User: What surface does this 70-residue minibinder cover on its target, ribosome-binding factor A from Herpetosiphonaceae?

Target: MAKNKRVEQVAEEIKTILSNAIQFEIQDPRLGFVTLTSVNVSPDLYHANINVSVMGDDTARKDSLATLDRAKGFLRRELGQQMKLRAVPELHFHLDVTIDTRQYMDTLFNQVDEERRVNPPKLDDE

Starting binder: SPAERRLEQHLRFAIHFLERQLRAVEASGGEGIEELRADARFFEEGVERFGKIFPEVLREFLRVRRRIFQ

The two are predicted to dock like this:
Amino acid sequence: MAKNKRVEQVAEEIKTILSNAIQFEIQDPRLGFVTLTSVNVSPDLYHANINVSVMGDDTARKDSLATLDRAKGFLRRELGQQMKLRAVPELHFHLDVTIDTRQYMDTLFNQVDEERRVNPPKLDDE
Amino acid sequence: SPAERRLEQHLRFAIHFLERQLRAVEASGGEGIEELRADARFFEEGVERFGKIFPEVLREFLRVRRRIFQ
Repeated sequence: MAKNKRVEQVAEEIKTILSNAIQFEIQDPRLGFVTLTSVNVSPDLYHANINVSVMGDDTARKDSLATLDRAKGFLRRELGQQMKLRAVPELHFHLDVTIDTRQYMDTLFNQVDEERRVNPPKLDDE
Repeated sequence: SPAERRLEQHLRFAIHFLERQLRAVEASGGEGIEELRADARFFEEGVERFGKIFPEVLREFLRVRRRIFQ
């Protein structure tokens, strides 16, 4: 019971840290626009399965996965610096073909719209 | 709000991605410019829709967009 909450918390932190590192810290132009759609961490915390959506054609997808694989050492170092883990998990990147970048961005737009409906902004013209 | 922060972050990801791709297009003498323009148009919808929430994001996007379409 408590371990599942810990696993979920670690997965969310990994998703946040890696999303920033991938987009801001990797300068390789072969990397496309990558969205982390989900992160699943094994119960022992030794493995992270990271599903990614890549904008573009099959070449962009393949090049982006290859770039992420080459960057695993750098990305693991980023996790080790920003998280307090006994061991940094191994990273396994998988292409998510079930959702494209537009669908993922629409999800974010809808989440913002939902939050504004439930908790409307009071003064937001400054 | 957490959703607004996530959206702002992803819009900033898109701007940085567009800048990185622009540098690559410039280094190649223009190879890939039409793909970059298509990418920029895709992100423009979200930036226009939510630019009032994130005025700095809107300003940065317009700066990058101008360079892409000049």

Model: It covers a largely hydrophobic patch made of target Phe24, the loop residues Phe33 and Met55, and a helical face bearing Met105, Leu108, Phe109 and Val112. Polar and charged groups line the rim. The binder lays its first two helices across this surface. Every structure and every effect on binding discussed here is computed, not measured.

User: Each round alters the baseline, the best binder so far. Is the substitution R20S bad news for binding?

Model: Yes, predicted binding suffers. Arg20, on the binder's first helix, rests against target Gln27 and hydrogen-bonds to the backbone of target Leu31. Serine keeps no lasting contact, probably because it is too short to reach that loop. Arg20 stays.

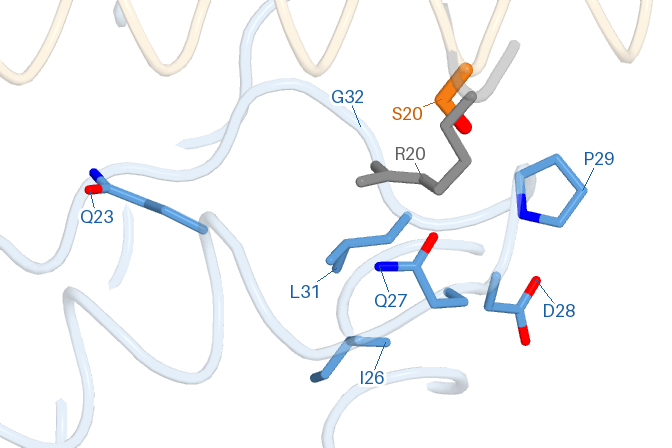
R20S, with the old side chain in gray, the new one in orange, and target residues including Gln27 and Leu31 in blue. Throughout, dashed lines are the polar contacts of just the one model drawn; the text counts only contacts that most of the models share.

User: Predict the consequence of F17R for target engagement.

Model: Probably weaker engagement, so the baseline stands. Phe17, on the binder's first helix, lies against target Gly32, Phe33 and Met55. With arginine, the binder cannot be placed reliably. A charge is plausibly unwelcome on so nonpolar a patch.

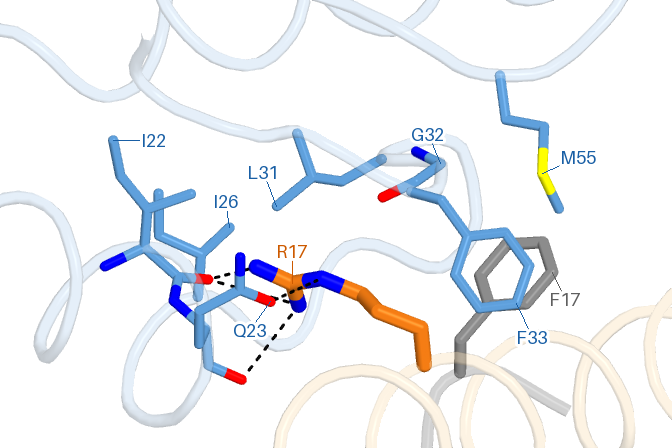
F17R, shown with target Gly32, Phe33 and Met55.

User: Is complex formation favoured or disfavoured by F13E+A24H?

Model: Favoured, in the prediction, and the pair enters the baseline. Both sit on the binder's first helix. Glu13 keeps the old ring's contacts with target Gln23, Phe24 and Phe33 but gives up Ser19 and Asn20. Binder His24 meets target Pro29, as alanine does. Elsewhere, binder Leu7 gains target Leu108, and binder His10 gains target Phe33 and Thr35. Shedding a bulky ring may let the helix settle differently, though this round cannot separate the substitutions.

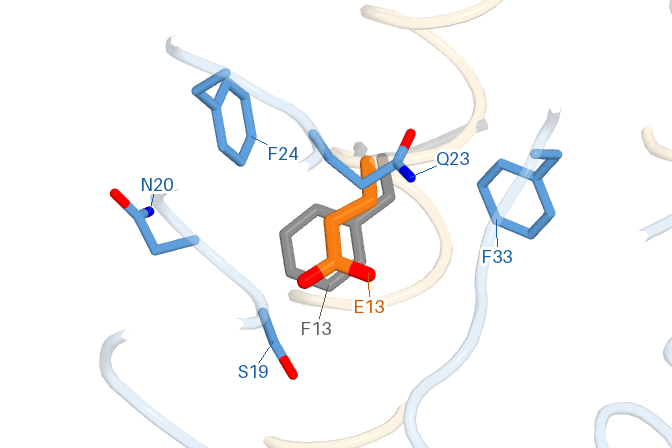
F13E, shown with target Ser19, Asn20, Gln23, Phe24 and Phe33.

User: True or false: with F17W, the binder no longer binds as well as the baseline.

Model: True, it is predicted to bind far less well, and Phe17 stays. Tryptophan still meets target Gly32, Phe33 and Met55, but binder Arg20 stops packing against target Leu31, and binder Phe42 trades target Met55 and Thr101 for Met105. A new salt bridge from binder Asp39 to target Arg102 does not compensate. The larger ring seems to disturb the surrounding fit.

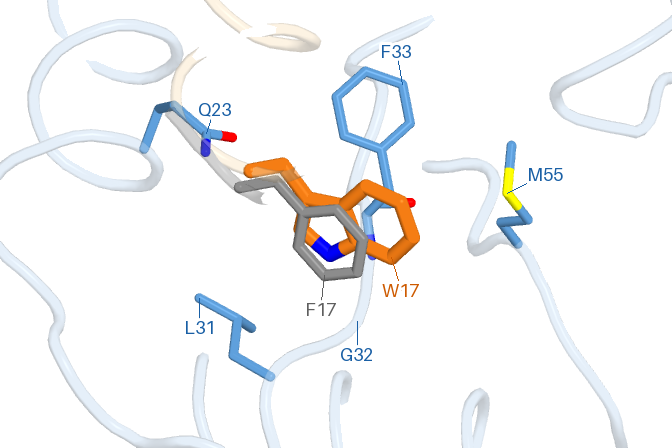
F17W, shown with target Leu31, Gly32, Phe33 and Met55.

User: Is H16I harmful or helpful?

Model: Very harmful, going by the prediction, so it is dropped. His16, on the binder's first helix, hydrogen-bonds to the backbone of target Gln23 and leans on target Phe24. The variant yields no trustworthy arrangement. Isoleucine's side chain cannot make that bond, which may be the reason.

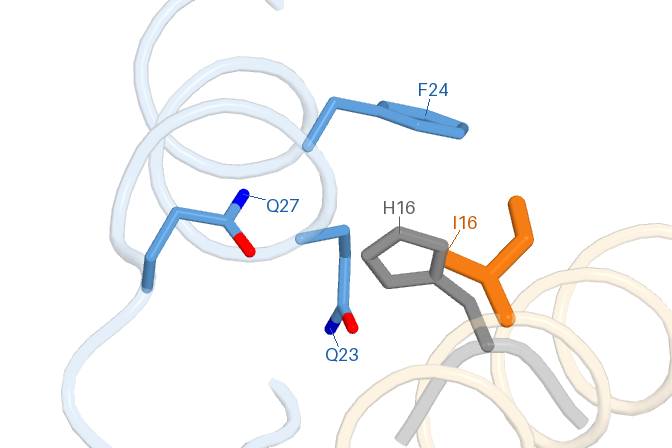
H16I, shown with target Gln23, Phe24 and Gln27.

User: What consequence does A14K have for binding?

Model: Modelled binding becomes much weaker. Ala14, on the binder's first helix, sits against target Phe33. The lysine variant's placement is uncertain, but a long, charged side chain probably has no room there. Alanine remains.

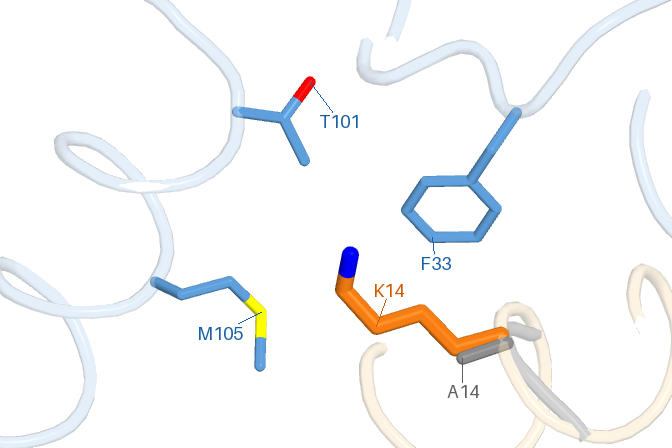
A14K, laid onto the earlier design's pose, with target Phe33, Thr101 and Met105.

User: Real talk, is H10F bad news for binding?

Model: No, good news: predicted binding rises, and Phe10 joins the baseline. At this first-helix position, both rings touch target Phe33, Tyr104, Met105 and Leu108. Phenylalanine exchanges target Thr35 for Thr101, and binder Phe42 regains target Met105. A wholly nonpolar ring likely suits these aromatic and aliphatic neighbours better than polar histidine.

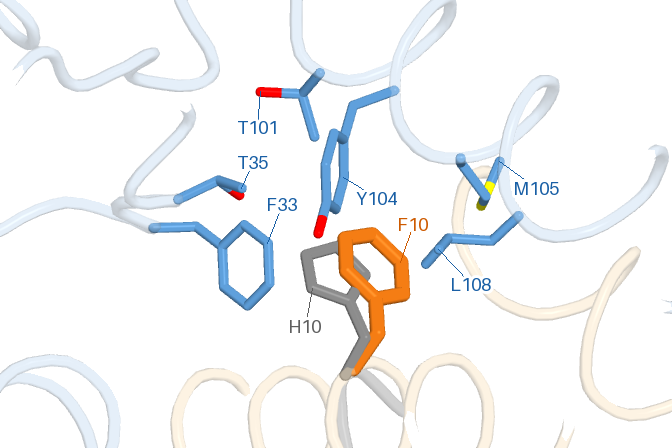
H10F, shown with target Phe33, Thr101, Tyr104, Met105 and Leu108.

User: What do you predict for target engagement with A27E?

Model: Probably no change. Neither alanine nor glutamate holds a contact with the target from this spot late in the binder's first helix, so the added charge presumably faces solvent. The baseline keeps Ala27.

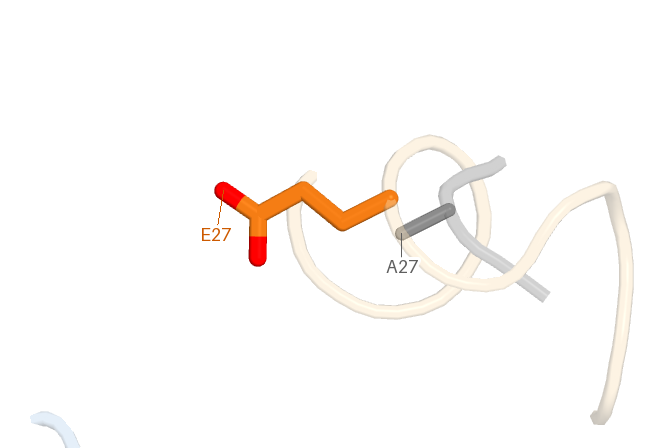
A27E, with no target residue close enough to be drawn.

User: Does Q9D favour or disfavour complex formation?

Model: Neither; predicted formation is about the same, and Gln9 stays. This residue on the binder's first helix only grazes target Asn20 and Phe24. The shorter aspartate makes no regular contact, so there seems to be little to lose.

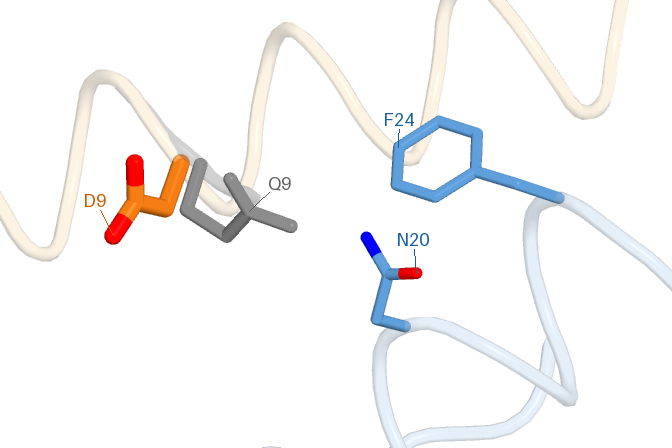
Q9D, shown with target Asn20 and Phe24.

User: True or false: E45V leaves the binder binding less well than the baseline.

Model: False; it is expected to bind about as well. Glu45, on the binder's second helix, forms a salt bridge with target Arg102 and touches target Phe109. Valine keeps only the latter contact. The bridge apparently adds little, as is common where water competes for the charges. The baseline is unchanged.

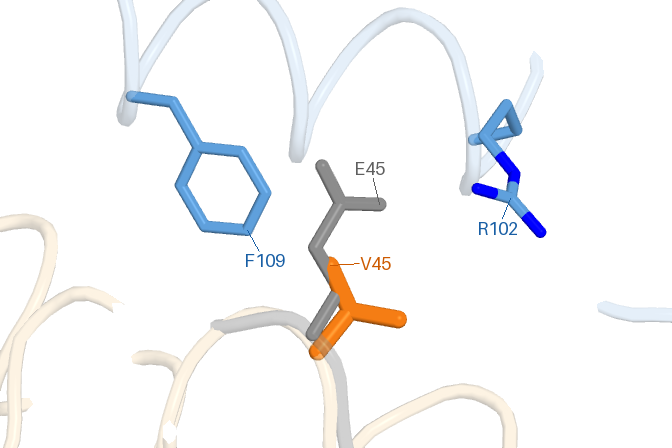
E45V, shown with target Arg102 and Phe109.

User: Is E13Y+F17P+F42L harmful or helpful?

Model: Severely harmful, as computed, and none is kept. In the baseline, binder Glu13 and Phe17 both meet target Phe33, while Phe42 on the second helix covers target Met55, Thr101, Arg102 and Met105. The variant has no dependable bound structure. Proline removes a ring and may distort the first helix, but the blame cannot be assigned to one substitution.

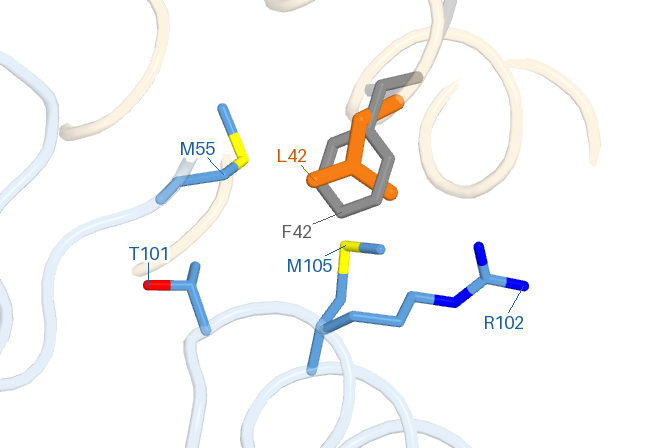
F42L, shown with target Met55, Thr101, Arg102 and Met105.

User: What does H16L+F43Y do to binding?

Model: Predicted binding becomes far weaker, so the baseline holds. Leucine cannot replace the hydrogen bond from binder His16 to target Gln23. Tyrosine adds a hydroxyl where Phe43, on the binder's second helix, meets target Phe33 and Met55. Either could be costly, and the modelled complex is too uncertain to say which.

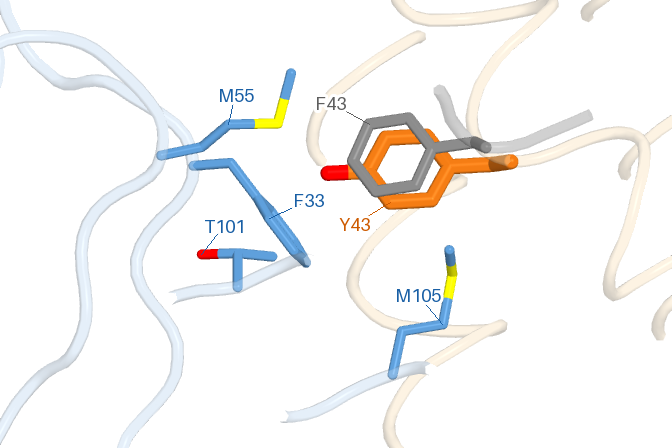
F43Y, shown with target Phe33, Met55, Thr101 and Met105.

User: Is H24A bad news for binding?

Model: No, the prediction is neutral, and His24 stays. Either side chain at this binder position touches target Pro29. Since reverting costs essentially nothing, F13E probably accounts for the earlier gain from F13E+A24H.

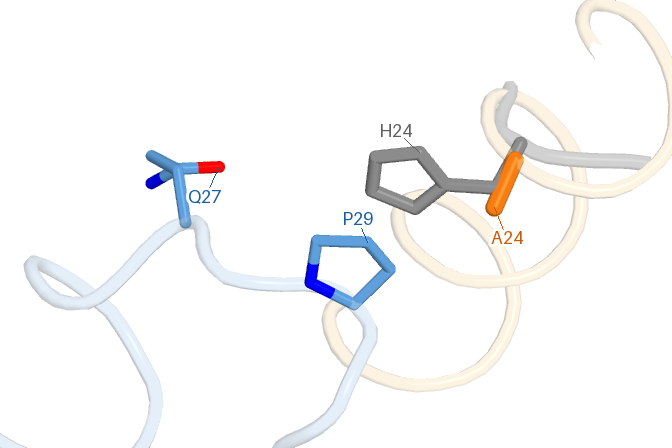
H24A, shown with target Gln27 and Pro29.

User: Predict how E13M+F17W+F43L affects target engagement.

Model: Probably much weaker engagement, so all are discarded. Binder Met13 contacts target Ser19 and Gln23 but loses Phe24 and Phe33. Binder Leu43 keeps target Met55 but also loses Phe33. Binder Trp17 adds hydrogen bonds to the target backbone at Leu31 and Gly32, while binder Arg20 leaves Leu31 and bonds to target Gln23. Reduced cover of target Phe33 may matter, although F17W alone already causes a large predicted loss. New hydrogen bonds do not guarantee a better interface.

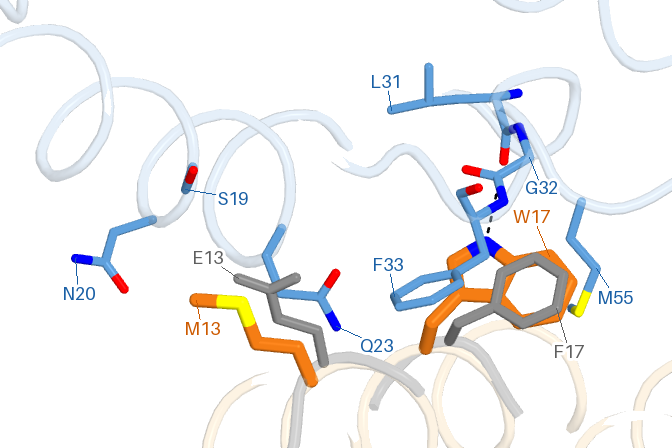
F17W and E13M, shown with target Ser19, Gln23, Leu31, Gly32 and Phe33.

User: Is complex formation favoured or disfavoured by L11F?

Model: Favoured, as modelled, and Phe11 enters the baseline. Leucine at this first-helix position has no persistent target contact, whereas phenylalanine reaches target Met105 and Phe109. Binder Arg49 also gains target Phe109, though binder Phe50 loses target Val112. The ring likely fills unused space beside the target's hydrophobic helix.

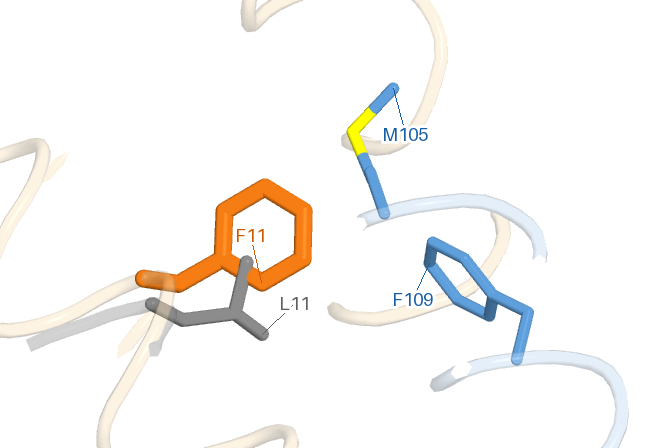
L11F, shown with target Met105 and Phe109.

User: True or false: with E45S, binding falls below the baseline.

Model: False; computed binding is about equal, and Glu45 remains. Serine merely brushes target Arg102 where glutamate makes a salt bridge. As with valine, the bridge looks dispensable.

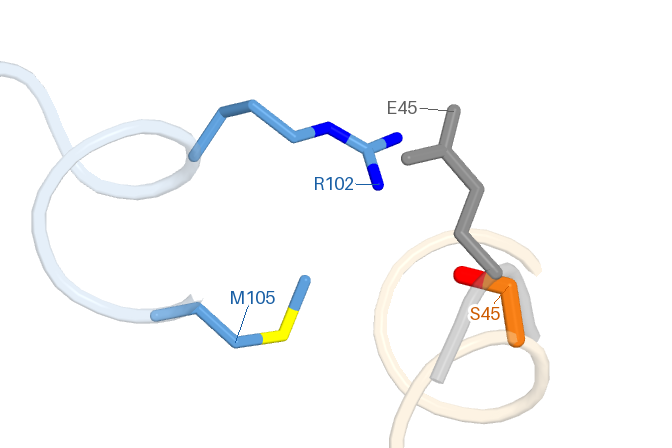
E45S, shown with target Arg102 and Met105.

User: Does F17M harm or help?

Model: It harms predicted binding, so Phe17 stays. Methionine retains target Phe33 but misses Gly32 and Met55. Among other shifts, binder Phe11 loses target Met105, and binder Arg20 moves a hydrogen bond from the backbone of target Ile26 to Gln23. Taken with arginine and tryptophan, this suggests that the site prefers phenylalanine's size and shape as well as its hydrophobicity.

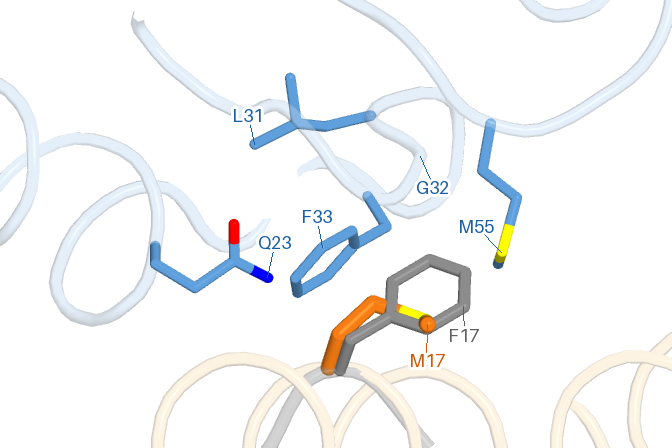
F17M, shown with target Gly32, Phe33 and Met55.

User: What consequence does R6P+A27E+G46P have for binding?

Model: Binding is predicted to strengthen, and all three join the baseline. Early in the binder's first helix, Pro6 gives up arginine's hydrogen bond to target Gln111 and just skims target Leu108. Binder Glu27 remains out of contact. On the second helix, Pro46 nestles against target Met105 and Phe109, where glycine hardly reaches Phe109. Binder Glu4 also comes near the like-charged target Glu115, a possible cost. Added packing by Pro46 is a plausible source of the gain, and A27E alone is neutral, but neither proline is tested separately.

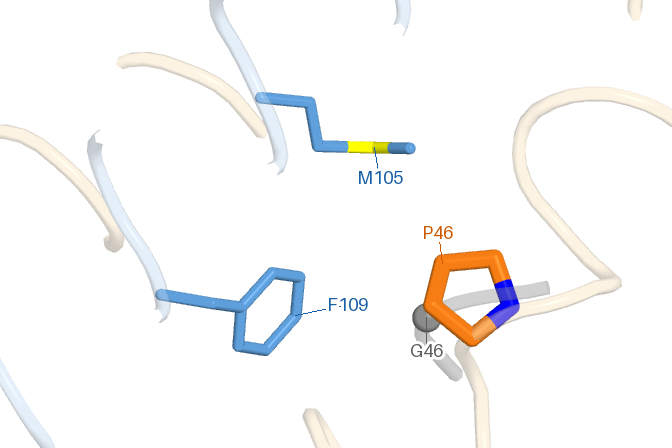
G46P, shown with target Met105 and Phe109.

User: Which design comes out best overall?

Model: The one carrying R6P+H10F+L11F+F13E+A24H+A27E+G46P. It is predicted to bind far better than the starting binder, with a confidently modelled interface.

Final binder: SPAERPLEQFFREAIHFLERQLRHVEESGGEGIEELRADARFFEEPVERFGKIFPEVLREFLRVRRRIFQ

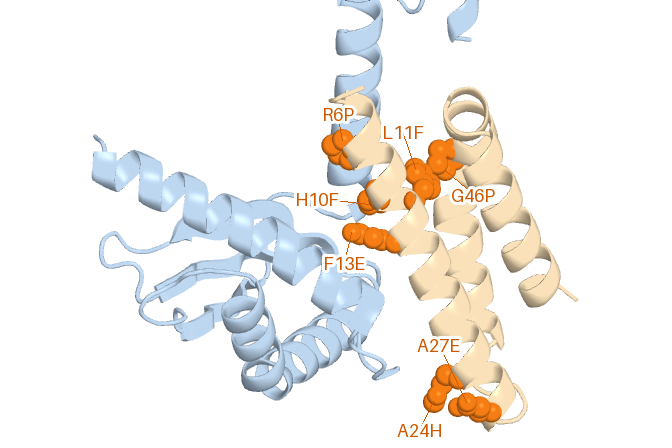
The whole final complex, with the target in pale blue, the binder in pale orange, and side chains that differ from the start as orange spheres.

User: So what does this target want from a binder?

Model: The predictions favour a closely fitted hydrophobic centre. Binder Phe17, Phe43 and little Ala14 cover the patch around target Phe33, with binder Phe42 spanning target Met55 and the neighbouring helix. Positions 42 and 43 change only in combinations, so their individual needs are less certain. Along target Met105, Leu108 and Phe109, extra nonpolar packing is favoured, from binder Phe10, Phe11 and possibly Pro46.

At the rim, the predictions favour side chains that can hydrogen-bond to the target backbone: binder His16 to target Gln23, and binder Arg20 to target Ile26 and Leu31. Glutamate appears preferable to phenylalanine at binder position 13, while positions 9, 24, 27 and 45 tolerate the substitutions tried.

They argue against a long, charged residue at binder position 14, a larger, more flexible or charged replacement for Phe17, and side chains at 16 or 20 that give up those bonds to the target backbone.